User: The target is a VOC domain-containing protein.

Target sequence: MSTSSKVVAWFEIPSVDFDRAVRFYEAALDVKLNVQEIGGQPIAVFGYEEPATGGAIVHSPSMTPTGDGVLVYLNAQPNVDATLARVEKAGGKTDGPVIKLPQDIGYIAFFTDTEGNRLGLHSRTNG

Starting antibody Fv, each chain numbered sequentially: VH: QVQLKESGPGILQPSQTLSLTCSFSGFSVTKRDFALSWIRQPSGKGLEWLAHIFYKDKKHYNPSLKSRLKISKDTSNNQVFLKITSVDTADTATYYCVQLSLGYWGQGTSVTVSS VL: DIVLTQSPGSLAVSLGQRATISCRASESSYYGFIIYLHWYQQKPGQPPKLLIYRAFILASGIPDRFSGSGSRTDFTLTINPVEADDVATYYCQQADVSSTTFGAGTKLEIK

Backbone model:
């Protein structure tokens, strides 16, 4: 049997304003995050099931939002355009057009979140 | 910038209720990242966590002291309070208001329970 | 409830040598991929200062002669080389979804 081929095991999105970031991603991705307070620290975990990659929004002294960091592409199935519309409505900013990649790779786009992080989006389909 | 300042009575008698106030600035009680903690330290001894209070008024207490502790907040005045009932000399300590997620500690307020 | 056992209770180390301080938790505390174990330094008359965050990450402004290591329930703070300014008491702290616990502290002295 093949082993898992995922390269990213976990990702963290830093926030300056944790509440604002959670509201943004819940609205933009149309999901509910699992928010917890542990040891005086907030964390919001994106829902996932193995083997899918999980991740979180964090608020910590060692991570600062930046537009110049590692670029993570979030899952925007089934439609990147719909996700971008929610990004704009939720207070994020679209960075350029939706790009259709060759073959069946799908569609990508970019945005800046409410905290200043730059992220990508990907969907295989458009509709 | 985050600032934290504790205030308290200085000296109490046994059996009284200790009331502590943390006045803070640089963050809001209404944000989901809001969290403040009380931690105490008797002179020459280690740190003891007392309580956390969070955004939705969720509260956690040290289980060994839980029956005596009440933490609360005042959203209008950016204050968090701790009450400890039925004090005795073992409650003599420096009391810290702490924002643990970013590592900010107040300077502490000294409390003595006289014998 | 988590119990943290720090050892040793006190430690005397020559300048320039290595100091090793142990923190053992009665159970692991993780959420997602995040380890909620931290190290603090406290000098007399001062509040504690964060040294190591999430077991391994140096806090801002902390020199790299401080390091954290460990896994599961066994964690170590290492100071190498020890300098005179390092005379202090060191605490580990662990949290879970309901509580927070500190170790009893390790007092570092220069011999």
């Amino acid at each position: 049997m093949s082993t898992s081929s995922k390269v990213v095991a976990w990702f963290e999105i830093p926030s300056v304003d944790f509440d604002r970031a959670v509201r943004f991603y819940e609205a933009a991705l149309d999901v509910k995050l699992n928010v917890q307070e542990i040891g005086g620290q907030p964390i919001a975990v994106f829902g996932y099931e193995e083997p899918a990659t999980g991740g979180a929004i964090v608020h910590s002294p060692s991570m600062t939002p930046t537009g110049d960091g590692v670029l993570v592409y979030l899952n925007a199935q089934p439609n990147v355009d719909a996700t971008l519309a929610r990004v704009e409505k939720a207070g994020g900013k679209t960075d350029g057009p939706v790009i259709k990649l060759p073959q069946d790779i799908g569609y990508i786009a970019f945005f800046t979140d409410t905290e200043g992080n730059r992220l990508g989006l990907h969907s295989r389909t458009n509709g | 910038q985050v600032q934290l300042k504790e205030s308290g009575p200085g000296i109490l008698q046994p059996s009284q209720t200790l009331s502590l106030t943390c006045s803070f600035s640089g963050f809001s009680v209404t944000k989901r990242d809001f969290a403040l903690s009380w931690i105490r330290q008797p002179s020459g001894k280690g740190l003891e966590w007392l309580a956390h209070i969070f955004y939705k008024d969720k509260k956690h207490y040290n289980p060994s002291l839980k029956s005596r502790l009440k933490i609360s907040k005042d959203t209008s005045n950016n204050q968090v309070f701790l009450k400890i009932t039925s004090v005795d000399t073992a409650d003599t300590a420096t009391y810290y208001c702490v924002q643990l997620s970013l590592g900010y500690w107040g300077q502490g307020t000294s409390v003595t329970v006289s014998s | 409830d988590i119990v943290l056992t720090q050892s040793p209770g006190s430690l005397a180390v020559s300048l320039g040598q290595r100091a090793t301080i142990s923190c053992r938790a009665s159970e692991s505390s993780y959420y997602g991929f995040i380890i909620y174990l931290h190290w603090y330094q406290q000098k007399p008359g001062q509040p504690p200062k964060l040294l190591i965050y999430r077991a391994f990450i140096l806090a801002s402004g902390i020199p790299d002669r401080f390091s954290g290591s460990g896994s599961r329930t066994d964690f170590t703070l290492t100071i190498n080389p020890v300098e005179a300014d390092d005379v202090a008491t060191y605490y580990c702290q662990q949290a879970d979804v309901s509580s927070t616990t500190f170790g009893a502290g390790t007092k570092l002295e220069i011999k």

Reply: All structures here are predicted, and each effect on binding is a computed judgment of the interface, not a measurement.

User: What happens with heavy-chain Asp33 to Lys, plus light-chain Tyr31 to Asp, Tyr53 to Val and Arg54 to Leu?

Reply: The modelled interaction gets weaker, so the starting design remains the running best. There, light-chain Tyr31 covers target Gln36, Ile38, Ile43 and Val45, a largely hydrophobic patch that probably suits Asp poorly. Light-chain Arg54 also pairs with target Glu12, which Leu cannot do. The variant has no reliable pose, leaving the cause uncertain.

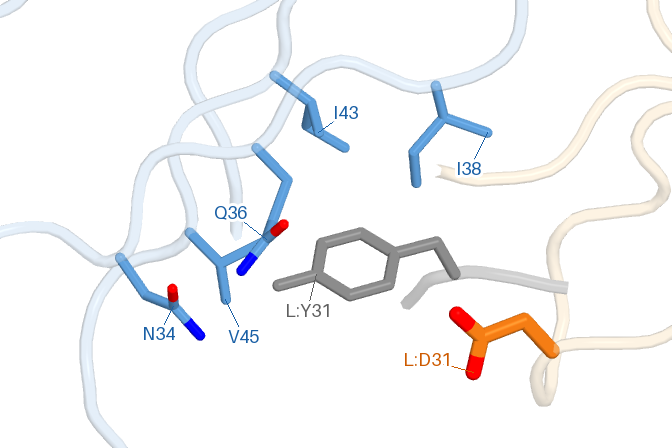
Light-chain Tyr31 to Asp is overlaid on the earlier pose near target Ile38, Ile43 and Val45, with the old side chain gray, the new one orange and target residues blue. In every panel, a dashed line is a polar contact in that particular model; some don't hold up in repeat predictions, and the text doesn't count them.

User: What about heavy-chain Asp33 to Ser, Ala35 to Ser and Phe54 to Asn, with light-chain Tyr36 to Phe?

Reply: The modelled interaction strengthens, making this the running best. Heavy-chain Ser33 keeps the contact with target Phe18 and adds a hydrogen bond to the target's Val16 backbone. Heavy-chain Ser35 and Asn54 replace simple packing with hydrogen bonds to the target's Gly40 backbone and Glu37, respectively. Light-chain Phe36 retains target Ile38 and Gln41 and reaches Ile43. Better polar pairing may help, but no mutation can be credited alone.

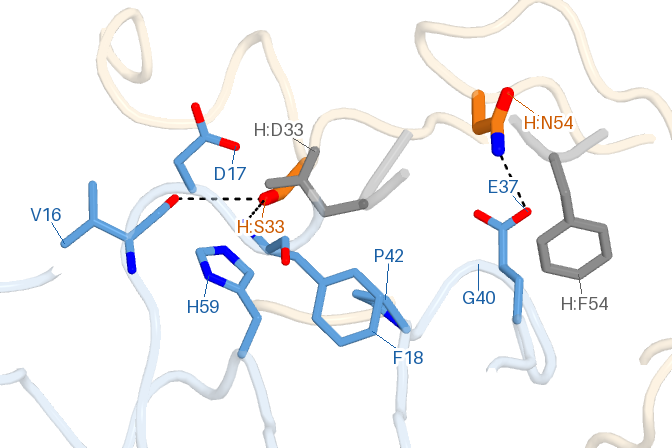
Heavy-chain Asp33 to Ser and Phe54 to Asn are shown with target Val16, Phe18 and Glu37.

User: And heavy-chain Tyr55 to Glu with light-chain Phe36 to Thr?

Reply: This pair weakens the modelled interaction and is dropped. No pose is dependable, but Glu would put a negative charge where heavy-chain Tyr55 hydrogen-bonds to target Asp19. Thr is probably too small to replace the ring against target Ile38 and Ile43.

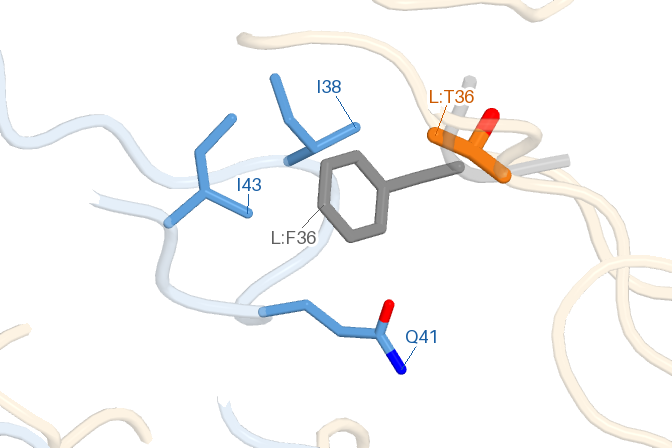
Light-chain Phe36 to Thr is shown with target Ile38, Gln41 and Ile43.

User: How about heavy-chain Tyr55 to Arg and Ser101 to Gly, with light-chain Phe33 to Tyr and Arg54 to Tyr?

Reply: The modelled interaction is much weaker, and the running best stands. The mutations remove the heavy-chain side chain touching target Gln41 and the light-chain charge paired with target Glu12. Heavy-chain Arg55 might seem a match for target Asp19, but without a trustworthy pose its role is unknown.

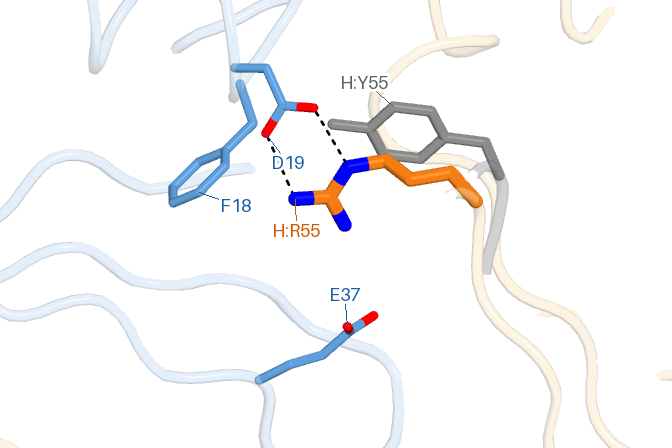
Heavy-chain Tyr55 to Arg is shown with target Phe18, Asp19 and Glu37.

User: What follows from heavy-chain Ser101 to Asp and light-chain Arg54 to Pro?

Reply: A much weaker modelled interaction, so neither is kept. Asp brings a charge to a close contact with target Gln41, while Pro gives up the salt bridge to target Glu12 and may distort CDR-L2. These are only inferences, since the predicted placement is unreliable.

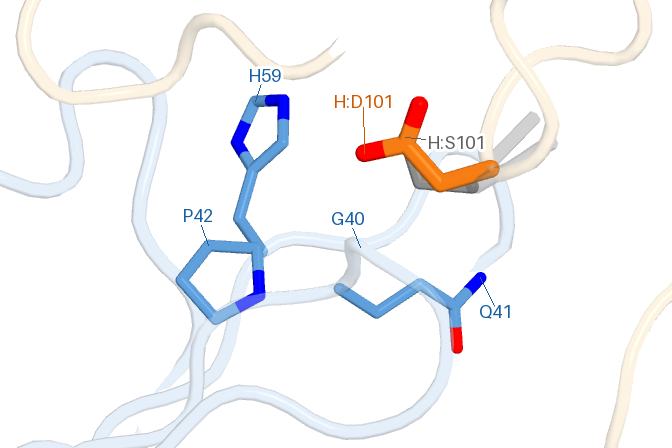
Heavy-chain Ser101 to Asp is shown with target Gln41, Pro42 and His59.

User: What do light-chain Gly32 to Glu and Ala59 to Ile do?

Reply: They give a stronger modelled interaction and a new running best. Gly32 in CDR-L1 only grazes target Trp10, whereas Glu lies against target Trp10 and Val45 and hydrogen-bonds to Tyr48. Ile59 in CDR-L2 reaches target Pro61, where Ala has no lasting contact. Both plausibly help by filling unused space.

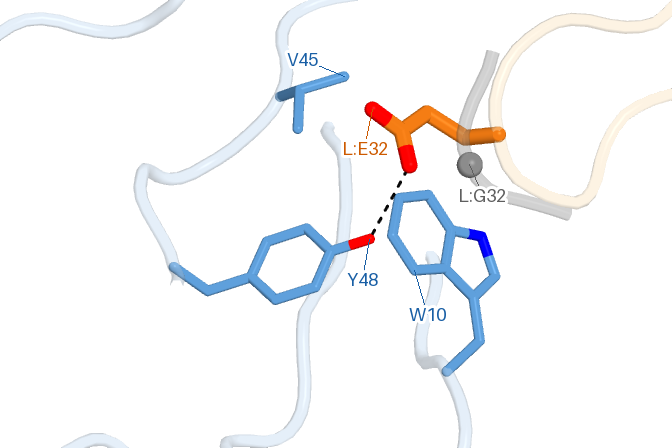
Light-chain Gly32 to Glu is shown with target Trp10, Val45 and Tyr48.

User: And heavy-chain Ser101 to Glu with light-chain Tyr53 to Gln?

Reply: The modelled interaction weakens, and both are discarded. Heavy-chain Glu101 gains a hydrogen bond to target His59, and light-chain Gln53 bonds to target Gln41, Ser60 and Ser62. However, the framework tyrosine's packing against target Gln41, Ser60 and Pro61 disappears, as does light-chain His38's bond to target Gln41. The new bonds may not repay those losses and the cost of shedding water.

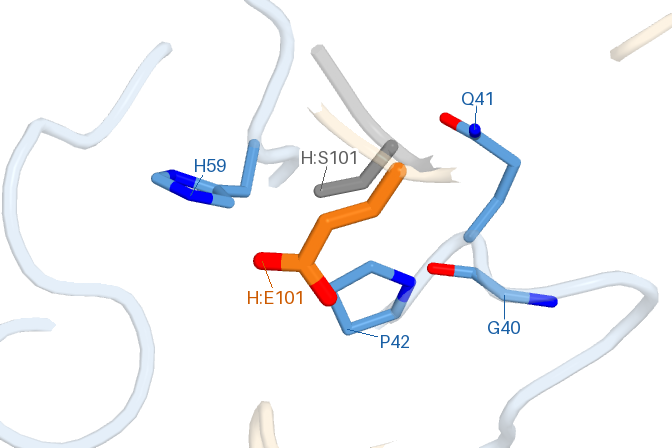
Heavy-chain Ser101 to Glu is shown with target Gln41, Pro42 and His59.

User: What about light-chain Tyr31 to Phe and Ile57 to Leu?

Reply: The modelled interaction is essentially unchanged, and so is the running best. Phe31 loses the hydrogen bond to target Asn34 but still covers target Gln36, Ile38, Ile43 and Val45, suggesting that the ring matters more than the hydroxyl. Either residue at light-chain position 57 only brushes target Ser62.

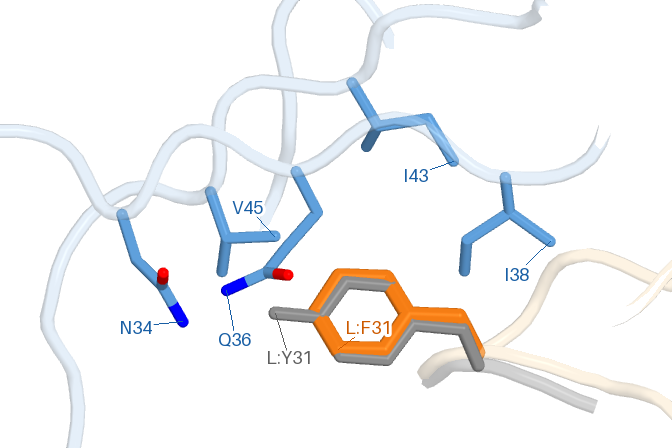
Light-chain Tyr31 to Phe is shown with target Asn34, Ile38, Ile43 and Val45.

User: How do heavy-chain Lys31 to Glu, Ser33 to Arg and Lys56 to Arg fare with light-chain Tyr31 to Asn?

Reply: They weaken the modelled interaction and are not kept. The heavy-chain positions go from little or no contact to nothing steady. Light-chain Asn31 leaves the patch the tyrosine covers, and neighbouring Glu32 loses its hold on target Trp10, Val45 and Tyr48. Losing the ring is the likeliest cause.

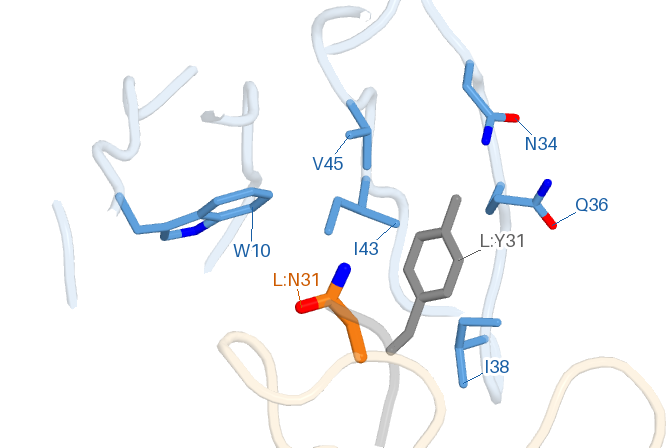
Light-chain Tyr31 to Asn is shown with target Trp10, Ile38, Ile43 and Val45.

User: What happens with heavy-chain Ser101 to Ala and light-chain Phe33 to Tyr?

Reply: The modelled interaction gets stronger, and this becomes the running best. Heavy-chain Ala101 still rests on target Gln41, and light-chain Tyr33 on target Ala9 and Trp10, so the contacts do not explain the gain. The same Tyr33 appears in an earlier, much weaker design, a reminder that a group's outcome says little about each member.

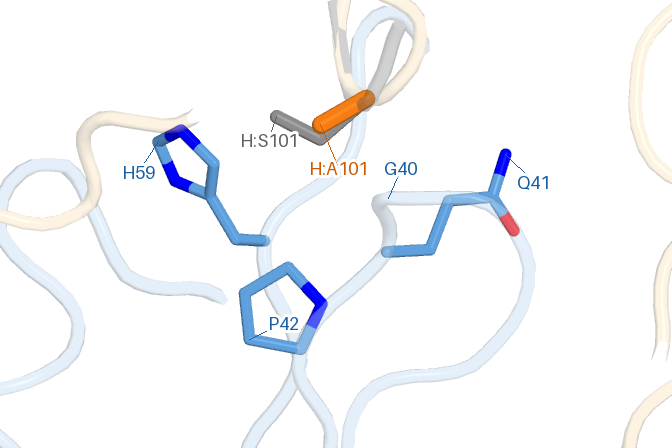
Heavy-chain Ser101 to Ala is shown with target Gln41, Pro42 and His59.

User: And heavy-chain Tyr55 to Trp, with light-chain Leu37 to Phe, Asp96 to Asn and Ser98 to Asp?

Reply: The modelled interaction grows stronger, and the running best takes all of them. Heavy-chain Trp55 trades the tyrosine's contact with target Asp19 for packing on target Val35 and Glu37, a strand surface that may suit the broader ring. Heavy-chain Lys31 also gains a salt bridge to target Asp17. Light-chain position 96 loses a backbone hydrogen bond to target Gly39, while positions 37 and 98 stay out of steady contact. Trp is a plausible contributor, though it is not tested alone.

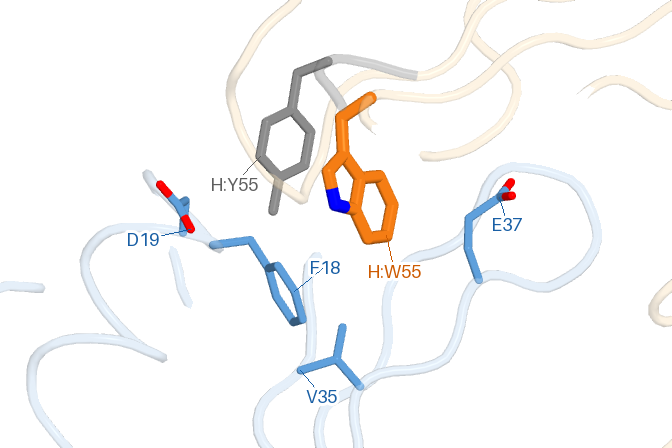
Heavy-chain Tyr55 to Trp is shown with target Asp19, Val35 and Glu37.

User: What about heavy-chain Lys31 to Arg and Leu100 to Ser, with light-chain Phe36 to Gly and Tyr53 to Phe?

Reply: The modelled interaction weakens sharply, so the running best holds. Light-chain Gly36 abandons the packing on target Ile38, Gln41 and Ile43, probably leaving a cavity. Light-chain Phe53 keeps its packing, but both it and light-chain His38 lack the earlier hydrogen bonds to target Gln41. Heavy-chain Arg31 loses the salt bridge to target Asp17, and heavy-chain position 100 shifts from target Gly39 to Gly40.

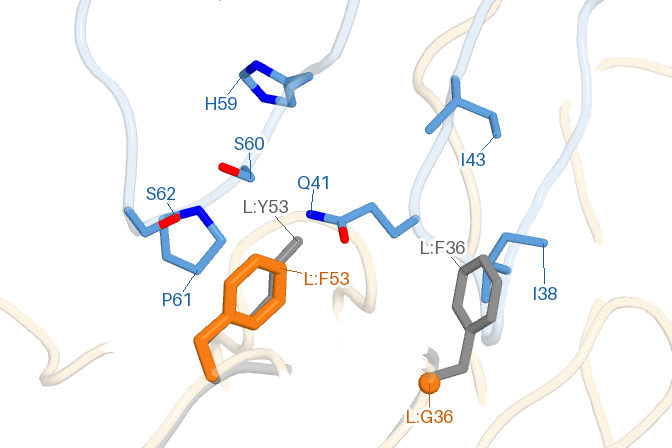
Light-chain Tyr53 to Phe and Phe36 to Gly are shown with target Ile38, Gln41, Ile43 and Pro61.

User: And heavy-chain Arg32 to Lys with light-chain Ile57 to Leu?

Reply: The modelled interaction stays about level, and neither is adopted. Lys32 loses arginine's salt bridges to target Asp19 and Glu26, but stays against target Phe18 and Asp19 and bonds to the latter through its backbone. Light-chain Leu57 settles against target Ser62. The new contacts may offset the losses.

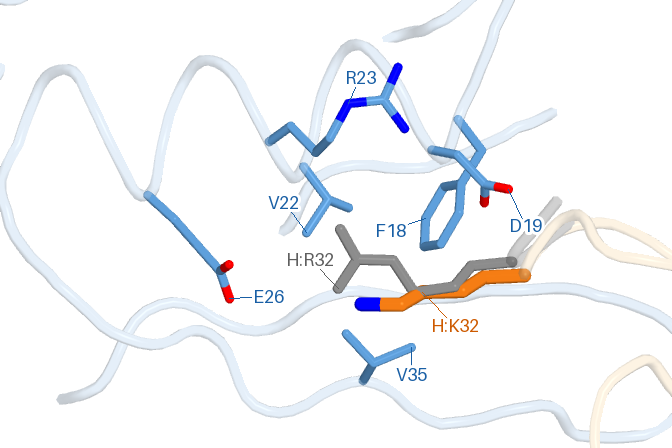
Heavy-chain Arg32 to Lys is shown with target Phe18, Asp19, Val22 and Glu26.

User: What do heavy-chain Lys31 to Ser and light-chain Ala95 to Ser do?

Reply: They make little difference to the modelled interaction, and the running best stays. Heavy-chain Ser31 gives up the salt bridge to target Asp17, so that pairing seems dispensable. Light-chain Ser95, like Ala, only skims target Ile38 and Gly39.

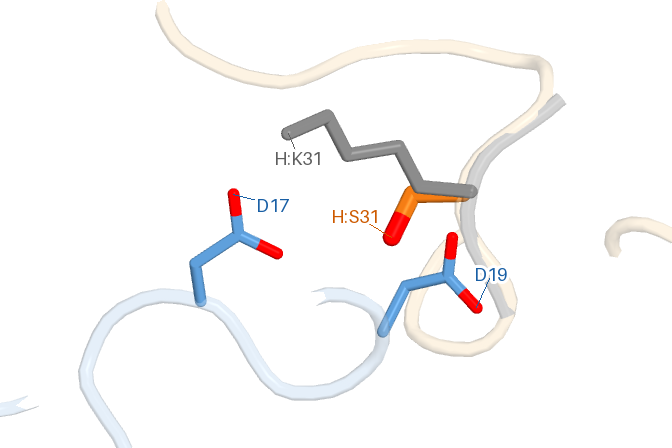
Heavy-chain Lys31 to Ser is shown with target Asp17 and Asp19.

User: How about heavy-chain Arg32 to Tyr, Leu36 to Ile and Ala101 to Ser, with light-chain Phe37 to Leu?

Reply: The modelled interaction is weaker, and the design is set aside. Heavy-chain Tyr32 still touches target Phe18 and Asp19 but loses target Val22 and the salt bridges. Since Lys is tolerated here, positive charge near this acidic helix may matter more than any particular bridge. Heavy-chain Ser101 still meets target Gln41 but reverses part of a favorable design, so it may share the blame. The other positions make no steady contact.

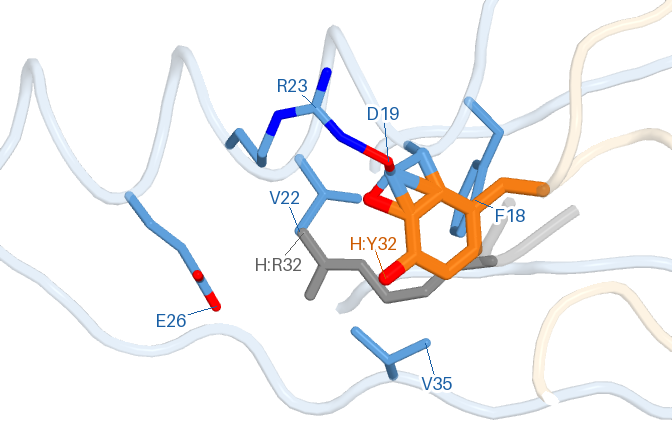
Heavy-chain Arg32 to Tyr is shown with target Phe18, Asp19, Val22 and Glu26.

User: And light-chain Tyr31 to Ser with Ala95 to Thr?

Reply: The modelled interaction becomes far weaker, so neither carries forward. Ser31 hydrogen-bonds to target Gln36 but no longer covers target Ile38, Ile43 and Val45. Thr95 gains contact with target Gly39, while light-chain Phe36 and Val97 lose some packing. Together with the Asp, Asn and Phe designs, this points to a need for a ring at light-chain position 31.

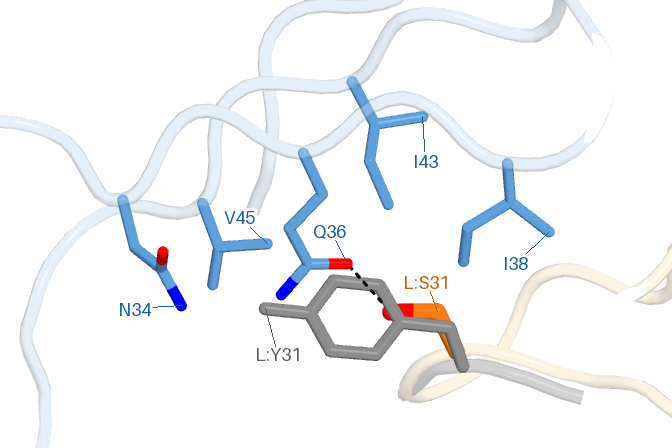
Light-chain Tyr31 to Ser is shown with target Gln36, Ile38, Ile43 and Val45.

User: What about heavy-chain Ser33 to Asn and Asn54 to Asp, with light-chain Tyr33 to His and Arg54 to Thr?

Reply: These greatly weaken the modelled interaction, leaving the running best in place. Heavy-chain Asp54 turns a hydrogen bond with target Glu37 into a close meeting of negative charges, and light-chain Thr54 loses the salt bridge to target Glu12. Both are likely costs. Light-chain His33 keeps target Trp10 but loses Ala9, while heavy-chain Asn33 still touches target Phe18.

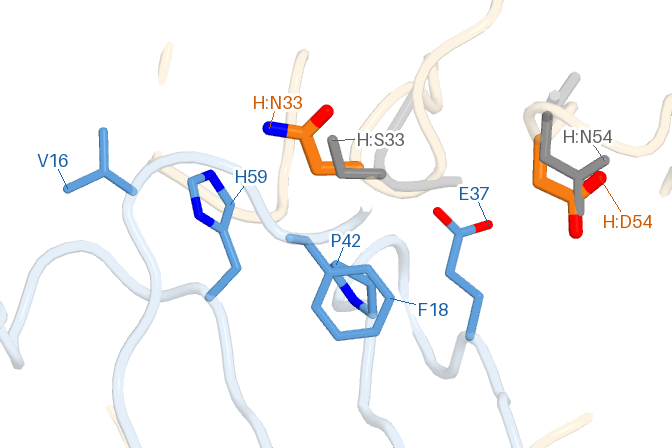
Heavy-chain Ser33 to Asn and Asn54 to Asp are shown with target Phe18 and Glu37.

User: Which design is best overall, and what does this target want?

Reply: The best is the design that introduces heavy-chain Trp55 on top of the earlier gains. Its modelled interaction is far stronger than the starting design's, with a confidently predicted interface.

Final sequence: VH: QVQLKESGPGILQPSQTLSLTCSFSGFSVTKRSFSLSWIRQPSGKGLEWLAHINWKDKKHYNPSLKSRLKISKDTSNNQVFLKITSVDTADTATYYCVQLALGYWGQGTSVTVSS VL: DIVLTQSPGSLAVSLGQRATISCRASESSYYEYIIFFHWYQQKPGQPPKLLIYRAFILISGIPDRFSGSGSRTDFTLTINPVEADDVATYYCQQANVDSTTFGAGTKLEIK

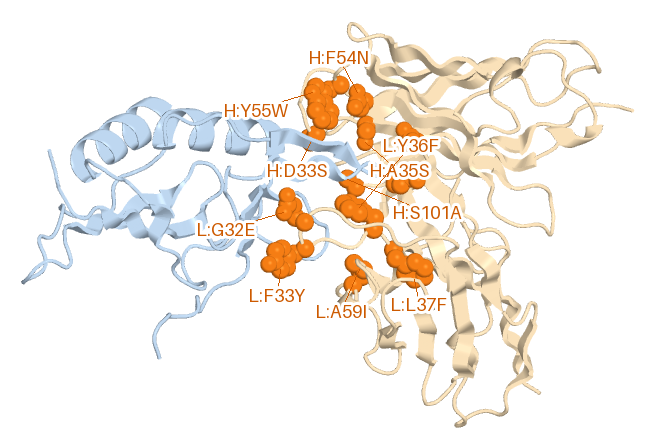
The whole final complex shows the target in pale blue, the binder in pale orange and side chains that differ from the start as orange spheres.

The predictions favor aromatic rings at light-chain positions 31 and 36, over the target's Ile38, Ile43 and Val45 patch. Light-chain Glu32 and Tyr33 extend that surface to target Trp10, while light-chain Tyr53 and Ile59 meet target Pro61. On the heavy chain, they favor small Ser33, Ser35 and Ala101, a neutral hydrogen-bond donor at position 54 for target Glu37, and Trp55 against target Val35.

Positive charge looks useful at heavy-chain position 32, near target Asp19 and Glu26, and at light-chain position 54, opposite target Glu12, where every replacement appears in a design predicted to be weaker.

The predictions argue against shrinking the light-chain rings, trading their packing for hydrogen bonds, or placing acids at heavy-chain positions 54, 55 and 101. Because the mutations come in groups, each preference remains an inference.